# Editing a minibinder against malonate decarboxylase holo-[acyl-carrier-protein] synthase

The target is malonate decarboxylase holo-[acyl-carrier-protein] synthase from Oxalobacteraceae.

Target sequence: MLARHDLLWLSEQGWREAVWTVPEEAAPALLRWRACGWPAVMRRADADLAPGQVSVGIPLPPRAEDGRKLRVAGRVALDAIVRQAPPLPLAQLSGMPAHWHAPLAALAQQAQTHGLAIGVFGSAALQAITGQAYLRAGSDIDLLLQPRSVTELDTALALLRTHARGLPLDGEIVFPGGRAVAWKELSAAREGSLASRVLVKELRRVALVRIDELLASLEEQACLN

Starting binder sequence: MRRRRERFERLFEEAIELLDEAFQLGFSGRRMERIIRDFFDDDDDFYTDEEYELLERKFLRRR

This is the structural model for those sequences.
């Protein structure tokens, strides 16, 4: 189904009927976004989100004059979504700084060798999708991985630790039920007690969850496959 | 405008509840700070500059 970070293309009527919270200075850039047909990004559900609605955002590029990030929150009806895609596959990432080319190619090759699917969201993905300048000095590469077993989880974490030495890797590991954990937090907790808790983001809630509960969910999923 | 202010207030209350839980579980102050930074990650919640400044004053070590 729909998940956080999904790319959502809206119908013309969906754009018109959506409830947007627009900073006054963002209006021109938002109009361009709509005219170019670029997708909205799925957010965590607002606490008061009505049934049949989805929380979305338009993450406008940083302003050239001062680097400010302008972000437009919106709420759209489910039937306003005419196309949906998961985060951009790492292999389709383009428009990156030259010094990232070789390290990203190495990461992609290793992921393929292990059968790991890596998605990209955030500034790097938006730069690739829109061609607009999102990346600045200090920008991260936000990766999304959804391991299907504890073995695959550990493979993914080892891969990320290795390549984080040469790339500013950030992002999330997604457990069954759309339960997302920051990979660095998970990596650190994985080396500690199974009773350790990590912050888990779900579509409608956030909670501190024990590592052993997350691991158990992967074992249950692997058994059913 | 009003919808945004109400949304931020609800997120603020959720953050307080999260910190209270982390404190009761014995999390260090450093870890609690990291949890709150992750909770308020810009990519999920789309803060205004005013909201971001309030967040930094209220929840994060001084700026």
């Amino acid at each position: 189904m729909l998940a956080r970070h999904d790319l959502l293309w809206l119908s013309e009527q969906g754009w018109r009927e959506a409830v947007w919270t627009v900073p006054e200075e963002a209006a021109p850039a938002l109009l361009r976004w709509r005219a170019c047909g670029w997708p909205a990004v799925m957010r965590r559900a607002d606490a008061d989100l009505a049934p049949g609605q989805v929380s979305v955002g338009i993450p406008l590029p940083p302003r050239a004059e001062d680097g400010r990030k302008l972000r437009v929150a919106g709420r759209v009806a489910l039937d306003a979504i005419v196309r949906q895609a998961p985060p951009l596959p790492l292999a389709q990432l383009s428009g990156m700084p030259a010094h990232w080319h070789a390290p990203l190619a190495a990461l992609a090759q290793q992921a393929q060798t292990h059968g790991l699917a890596i998605g990209v969201f955030g500034s790097a993905a938006l730069q690739a999708i829109t061609g607009q300048a999102y990346l600045r000095a200090g920008s991260d590469i936000d990766l999304l991985l959804q391991p299907r077993s504890v073995t695959e989880l550990d493979t993914a974490l080892a891969l990320l630790r290795t390549h984080a030495r040469g790339l500013p890797l950030d992002g999330e590991i997604v457990f069954p039920g759309g339960r997302a954990v920051a990979w660095k937090e998970l990596s650190a907790a994985r080396e500690g007690s199974l009773a350790s808790r990590v912050l888990v983001k779900e579509l409608r809630r956030v909670a501190l969850v024990r590592i052993d509960e997350l691991l158990a969910s992967l074992e249950e999923q692997a058994c059913l496959n | 405008m009003r919808r945004r202010r109400e949304r931020f207030e609800r997120l603020f209350e959720e953050a307080i509840e999260l910190l209270d839980e982390a404190f009761q579980l014995g999390f260090s102050g450093r870890r609690m700070e990291r949890i709150i930074r992750d909770f308020f990650d810009d990519d999920d919640d789309f803060y205004t500059d005013e909201e971001y400044e309030l967040l930094e004053r209220k929840f994060l070590r001084r700026r």

Every structure and every change in binding described here comes from a computational prediction, not an experiment.

## R3I/D38P

R3I/D38P sharply reduces predicted binding relative to the starting design. Originally, binder Arg3 lies against the like-charged target Arg75, while binder Asp38 touches target Leu199 and holds Lys201 through a salt bridge and a backbone hydrogen bond. The variant cannot be placed reliably. Proline is the likelier culprit, since it removes the charge and may distort helix 2.

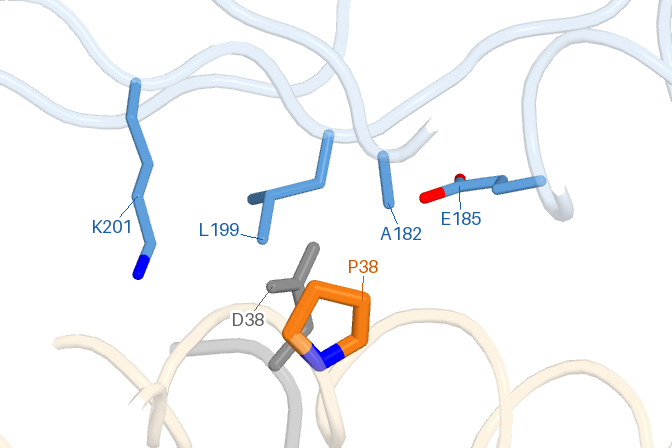
D38P near target Leu199 and Lys201, with the old side chain in gray, the new one in orange and target residues in blue. These views use one predicted model apiece and draw its polar contacts as dashes; the text goes by what most predictions agree on, which may be fewer bonds.

## A22V/D41F

With A22V/D41F, computed binding goes down. In the starting binder, Ala22 on helix 1 only grazes target Leu208, and loop residue Asp41 only grazes target Lys201. Added bulk or the loss of an acid near lysine could matter, but the modelled arrangement is too uncertain to tell.

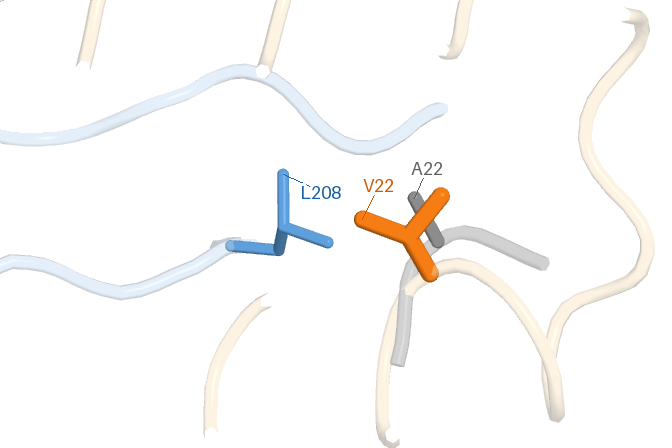
A22V beside target Leu208.

## F27R/D41E

F27R/D41E is predicted to be very damaging. Phe27, in the binder's first loop, normally rests on target Leu208, and a charged arginine is plausibly a poor partner for that leucine. D41E keeps its charge near target Lys201 and looks milder, though there is no trustworthy complex to check either idea against.

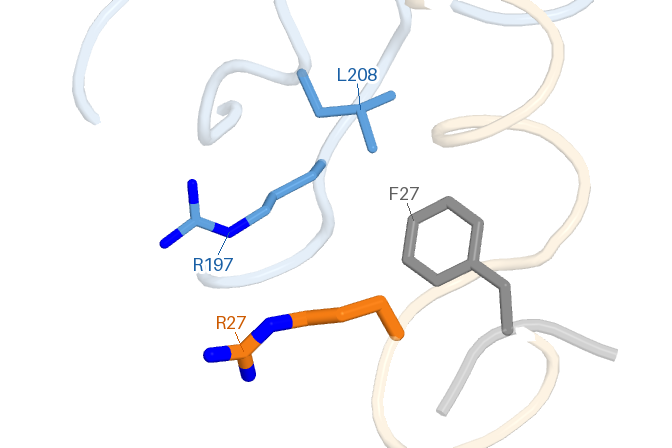
F27R near target Arg197 and Leu208, with the variant overlaid on the earlier design's pose.

## E14D/R31N/F46T

E14D/R31N/F46T is expected to reduce affinity, so the starting design remains the current lead. There, binder Glu14 makes only marginal contact, but binder Arg31 pairs with target Glu185 and hydrogen bonds to the Arg197 backbone. Binder Phe46 sits among target Arg43, Gly57, Ile58, Pro59 and Arg71. Threonine probably underfills that site, although the variant's position is unresolved and any of the edits could contribute.

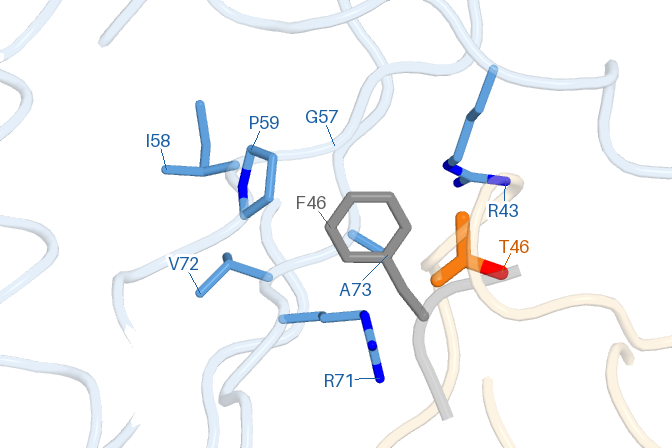
F46T among target Arg43, Gly57, Ile58, Pro59 and Arg71.

## D38E/D45F

Predicted binding is improved by D38E/D45F, which becomes the current lead. Binder Glu38 keeps the interactions with target Leu199 and Lys201 and also lies along the lysine, despite approaching the acidic Glu172. In the binder's second loop, Phe45 trades a salt bridge with target Arg44 for packing against it, something aromatic rings do well with arginine.

Nearby, binder Asp41 gains a salt bridge to target Lys201 and binder Phe39 a backbone hydrogen bond to target Arg44, while binder Arg34 loses target Glu185. The loop may be better seated, but neither edit can be credited alone.

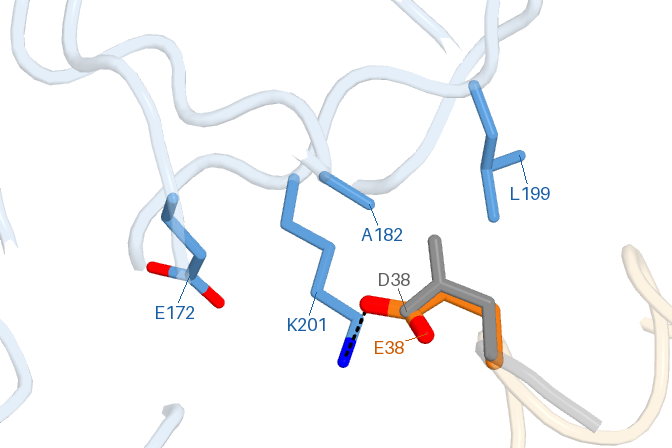
D38E with target Glu172, Leu199 and Lys201.

## D44E/F46Y

Adding D44E/F46Y lowers computed binding. Asp44 in the binder loop bridges target Arg4 and Lys201; glutamate makes some new contacts but loses Lys201 and approaches target Glu172. Binder Tyr46 stays in the aromatic site while giving up target Ile58 and Pro59. Poorer charge pairing is a reasonable explanation, though this variant does not separate the two edits.

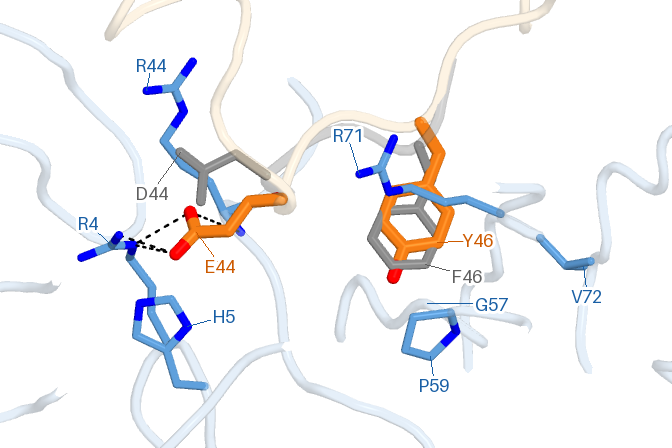
F46Y and D44E with target Arg4, His5, Arg44, Pro59 and Arg71.

## R10E/F39Y/D42T

R10E/F39Y/D42T is predicted to be damaging. Binder position 10 loses its faint contact with target Ala47 and Asp48. Binder Tyr39 keeps phenylalanine's contacts with target Arg44 and Val206, and binder Thr42 replaces a salt bridge to target Arg71 with a hydrogen bond. A hydroxyl near the nonpolar valine might carry a cost, but the contacts single out no edit.

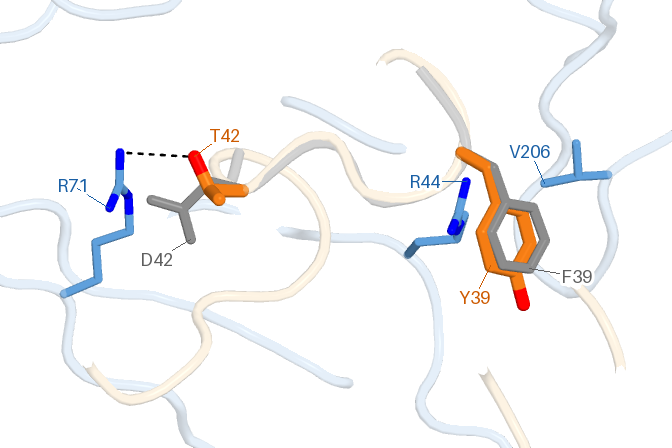
F39Y and D42T beside target Arg44, Arg71 and Val206.

## F12L/E38N/F46Y

F12L/E38N/F46Y is expected to enhance affinity, and all three edits join the current lead. Binder position 12 has no persistent target contact before or after. Binder Asn38 still touches target Leu199 and keeps the backbone hydrogen bond to Lys201, with another hydrogen bond replacing the salt bridge. Being neutral, it may relieve repulsion from target Glu172. Binder Asp44 also gains a backbone hydrogen bond to target Arg43.

Binder Tyr46 makes the same contacts as in D44E/F46Y. That shifts suspicion for the earlier loss toward D44E, without showing that tyrosine itself helps.

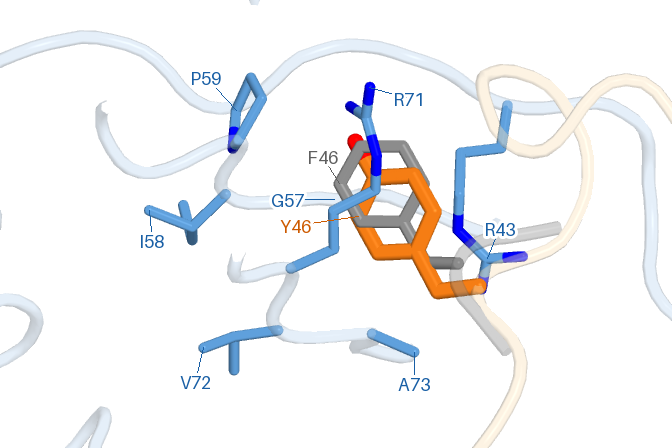
F46Y among target Arg43, Gly57, Arg71, Val72 and Ala73.

## E21D/R31G

Predicted binding is reduced with E21D/R31G. The shorter binder Asp21 hardly reaches target Leu208, and binder Gly31 loses arginine's hydrogen bond to the target Arg197 backbone. Binder Ile35 also comes away from target Leu199. Glycine may loosen helix 2, and the contacts gained along helix 1 apparently do not compensate.

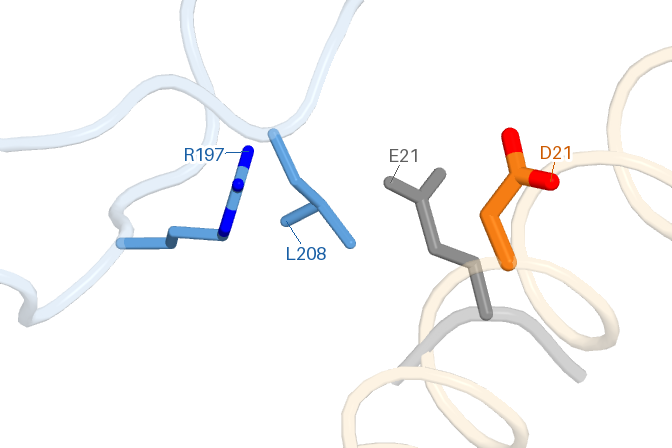
E21D near target Arg197 and Leu208.

## R7N/D42T

Computed binding goes up with R7N/D42T, making this the current lead. On helix 1, binder Arg7 pairs with target Asp48 but also sits near the positive Arg75. Asparagine holds Asp48 through a hydrogen bond without that repulsion. Binder Thr42 again swaps a salt bridge to target Arg71 for a hydrogen bond. Since D42T also appears in a losing variant, R7N is a tempting explanation, but the backgrounds differ and neither edit is isolated.

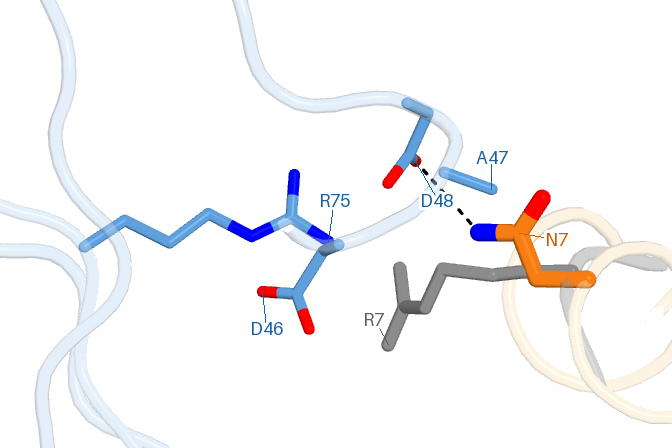
R7N with target Asp46, Asp48 and Arg75.

## F8I/E56D

F8I/E56D is predicted to be severely damaging. Neither binder position, on helices 1 and 3 respectively, engages the target consistently before or after. Binder Asp44 loses its backbone hydrogen bond to target Arg43, but other contacts appear, so the interface does not explain a drop this large. An effect on the binder's own fold is possible.

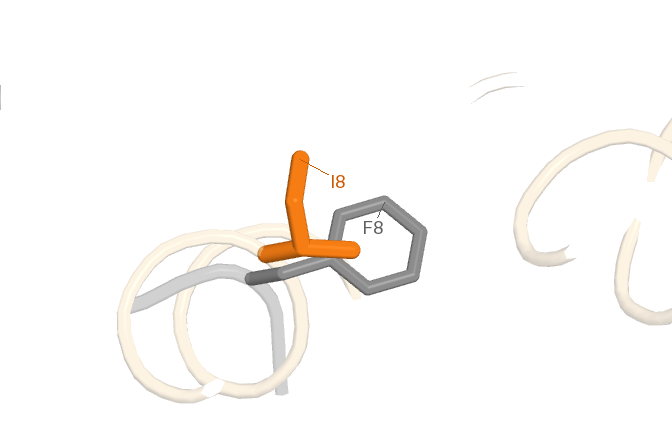
F8I, with no target residue close enough to be drawn.

## R10E/F27W

R10E/F27W leaves predicted binding essentially unchanged and is not carried forward. Binder Trp27 covers target Arg197 and Leu208 just as phenylalanine does, and binder Glu10 merely brushes target Ala47. Elsewhere, binder Glu14 gains a salt bridge to target Arg44 while binder Asp41 loses its own to target Lys201. Position 27 seems to accept a larger aromatic ring without obvious benefit.

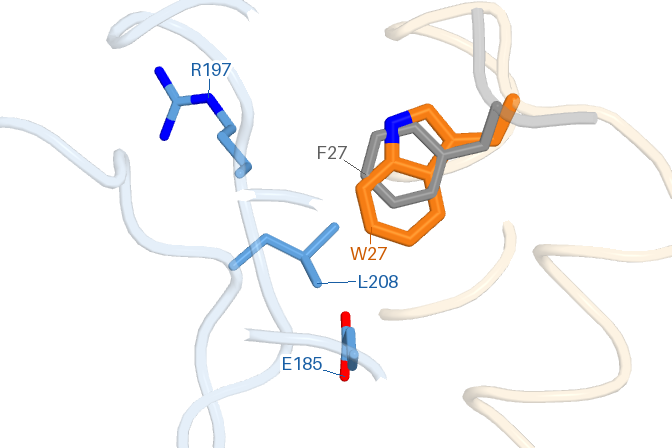
F27W near target Glu185, Arg197 and Leu208.

## I35L/F39Y/D44E

I35L/F39Y/D44E is expected to reduce affinity. Binder Leu35 keeps target Leu199 and adds Leu208, while binder Tyr39 stays on target Val206. The clearest loss is at binder Glu44, which retains target Arg4 but gives up Lys201, Arg43 and Arg44. It reaches target His5 and comes near Glu172, suggesting that the longer side chain misplaces its charge.

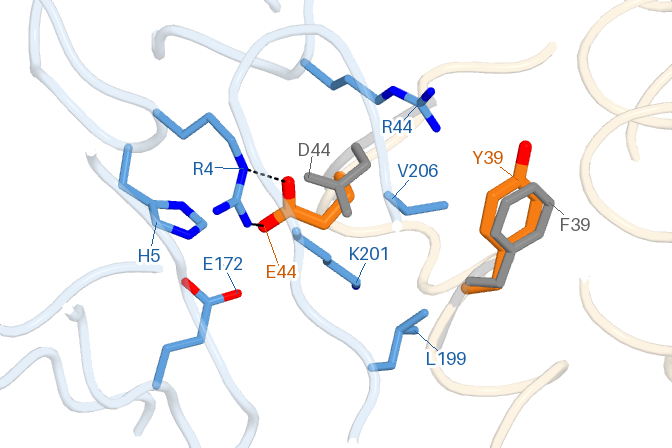
D44E and F39Y with target Arg4, His5, Glu172, Lys201 and Val206.

## D44E/E50D

With D44E/E50D, computed binding falls. Binder position 50, on helix 3, has no lasting target contact in either form. Binder Glu44 keeps only the salt bridge to target Arg4, and binder Thr42 loses its hydrogen bond to target Arg71. This points more directly to side-chain length at position 44, although an indirect effect of E50D remains possible.

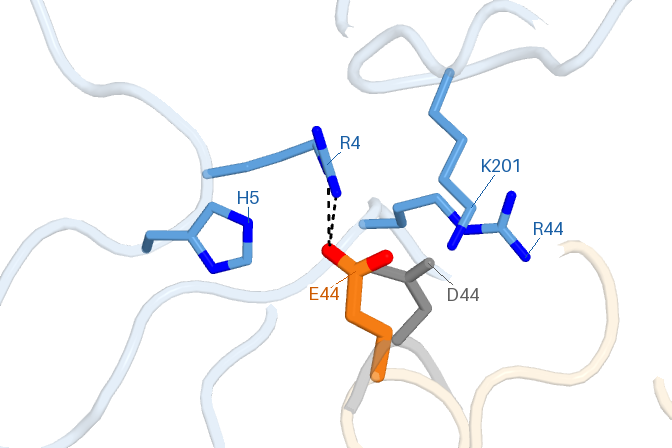
D44E beside target Arg4, His5, Arg44 and Lys201.

## F27W/F39Y/D44E

Predicted binding is greatly reduced by F27W/F39Y/D44E. Both binder aromatics keep their partners, and Tyr39 adds contact with target Arg44. Binder Glu44 once more holds target Arg4, loses Lys201 and approaches Glu172. That recurring pattern probably contributes, but the contacts do not explain why this combination fares so much worse.

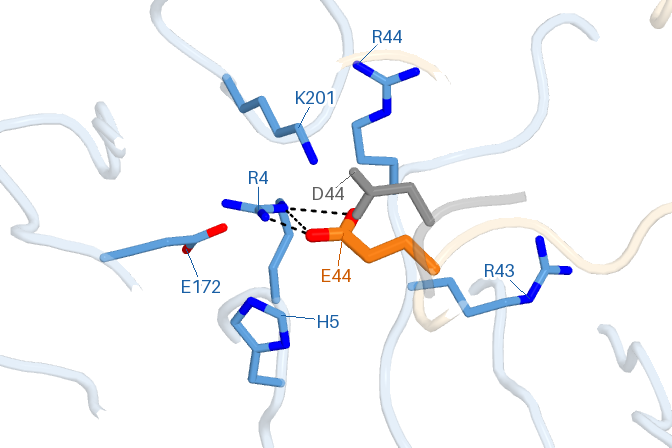
D44E among target Arg4, Arg43, Arg44, Glu172 and Lys201.

## E21L/D44N

E21L/D44N is predicted to be highly damaging. Binder Leu21 preserves the contact with target Leu208. Binder Asn44, although close to aspartate in size, forms neither salt bridge and only skims target Arg4 and Arg44. Binder Tyr46 also slips off target Val72. The likely lesson is that position 44 needs its charge as well as its shape.

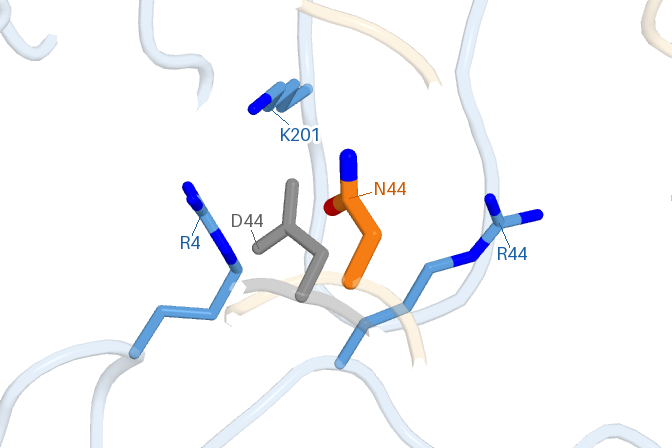
D44N near target Arg4, Arg44 and Lys201.

## N7K/D44I

Computed binding drops steeply with N7K/D44I. Binder Lys7 forms a salt bridge with target Asp48 but puts a positive charge back beside Arg75. Binder Ile44 still leans on target Arg44, yet loses both salt bridges and the backbone hydrogen bond to Arg43. Both edits plausibly worsen the charge match, and the current lead stands.

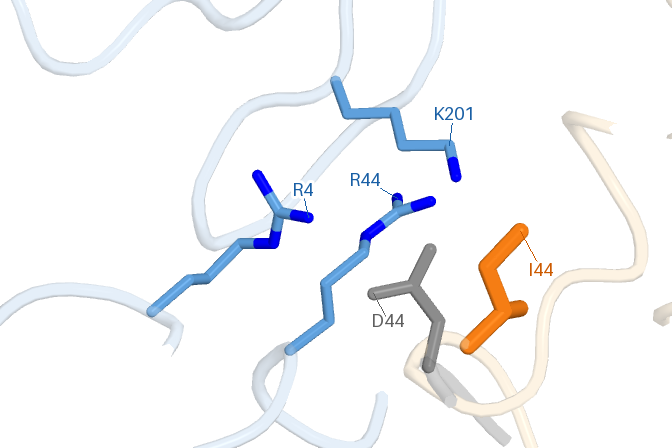
D44I near target Arg4, Arg44 and Lys201.

## The final design and what this target wants

The best design carries R7N/F12L/D38N/D42T/D45F/F46Y. Its predicted binding is much improved over the start, and its interface is modelled with confidence.

Final binder sequence: MRRRRENFERLLEEAIELLDEAFQLGFSGRRMERIIRNFFDTDDFYYTDEEYELLERKFLRRR

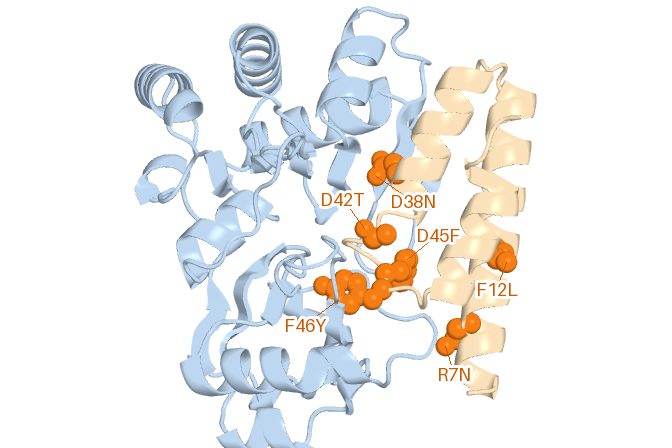
The whole final complex, with the target in pale blue, the binder in pale orange and side chains that differ from the start as orange spheres.

The predictions most consistently favor a short acid at binder position 44, where aspartate bridges target Arg4 and Lys201. Every variant with glutamate, asparagine or isoleucine there loses ground, although each carries other edits too. In the same loop, the favored design has binder Asp41 pairing with target Lys201 and binder Thr42 hydrogen bonding to target Arg71. It also places aromatics at binder positions 45 and 46, the first on target Arg44 and the second among target Arg43, Gly57, Arg71, Val72 and Ala73.

The target's nonpolar patch of Leu199, Val206 and Leu208 is covered by binder Leu18, Phe27, Ile35 and Phe39, and the predictions favor keeping these hydrophobic, with tryptophan apparently tolerated at 27. At the rim, the long binder side chains Glu21 and Arg31 reach target Leu208 and the Arg197 backbone. Where the target mixes charges, neutral hydrogen bonding seems to suit it: binder Asn7 near target Asp48 and Arg75, and binder Asn38 near target Lys201 and Glu172.

Although they rest on combined edits, the predictions argue against replacing binder Asp44, putting proline or glycine in helix 2, or using arginine at 27, tyrosine at 39 or a small residue at 46. They also favor leaving binder Phe8 and Glu56 in place, even though neither makes steady contact with the target.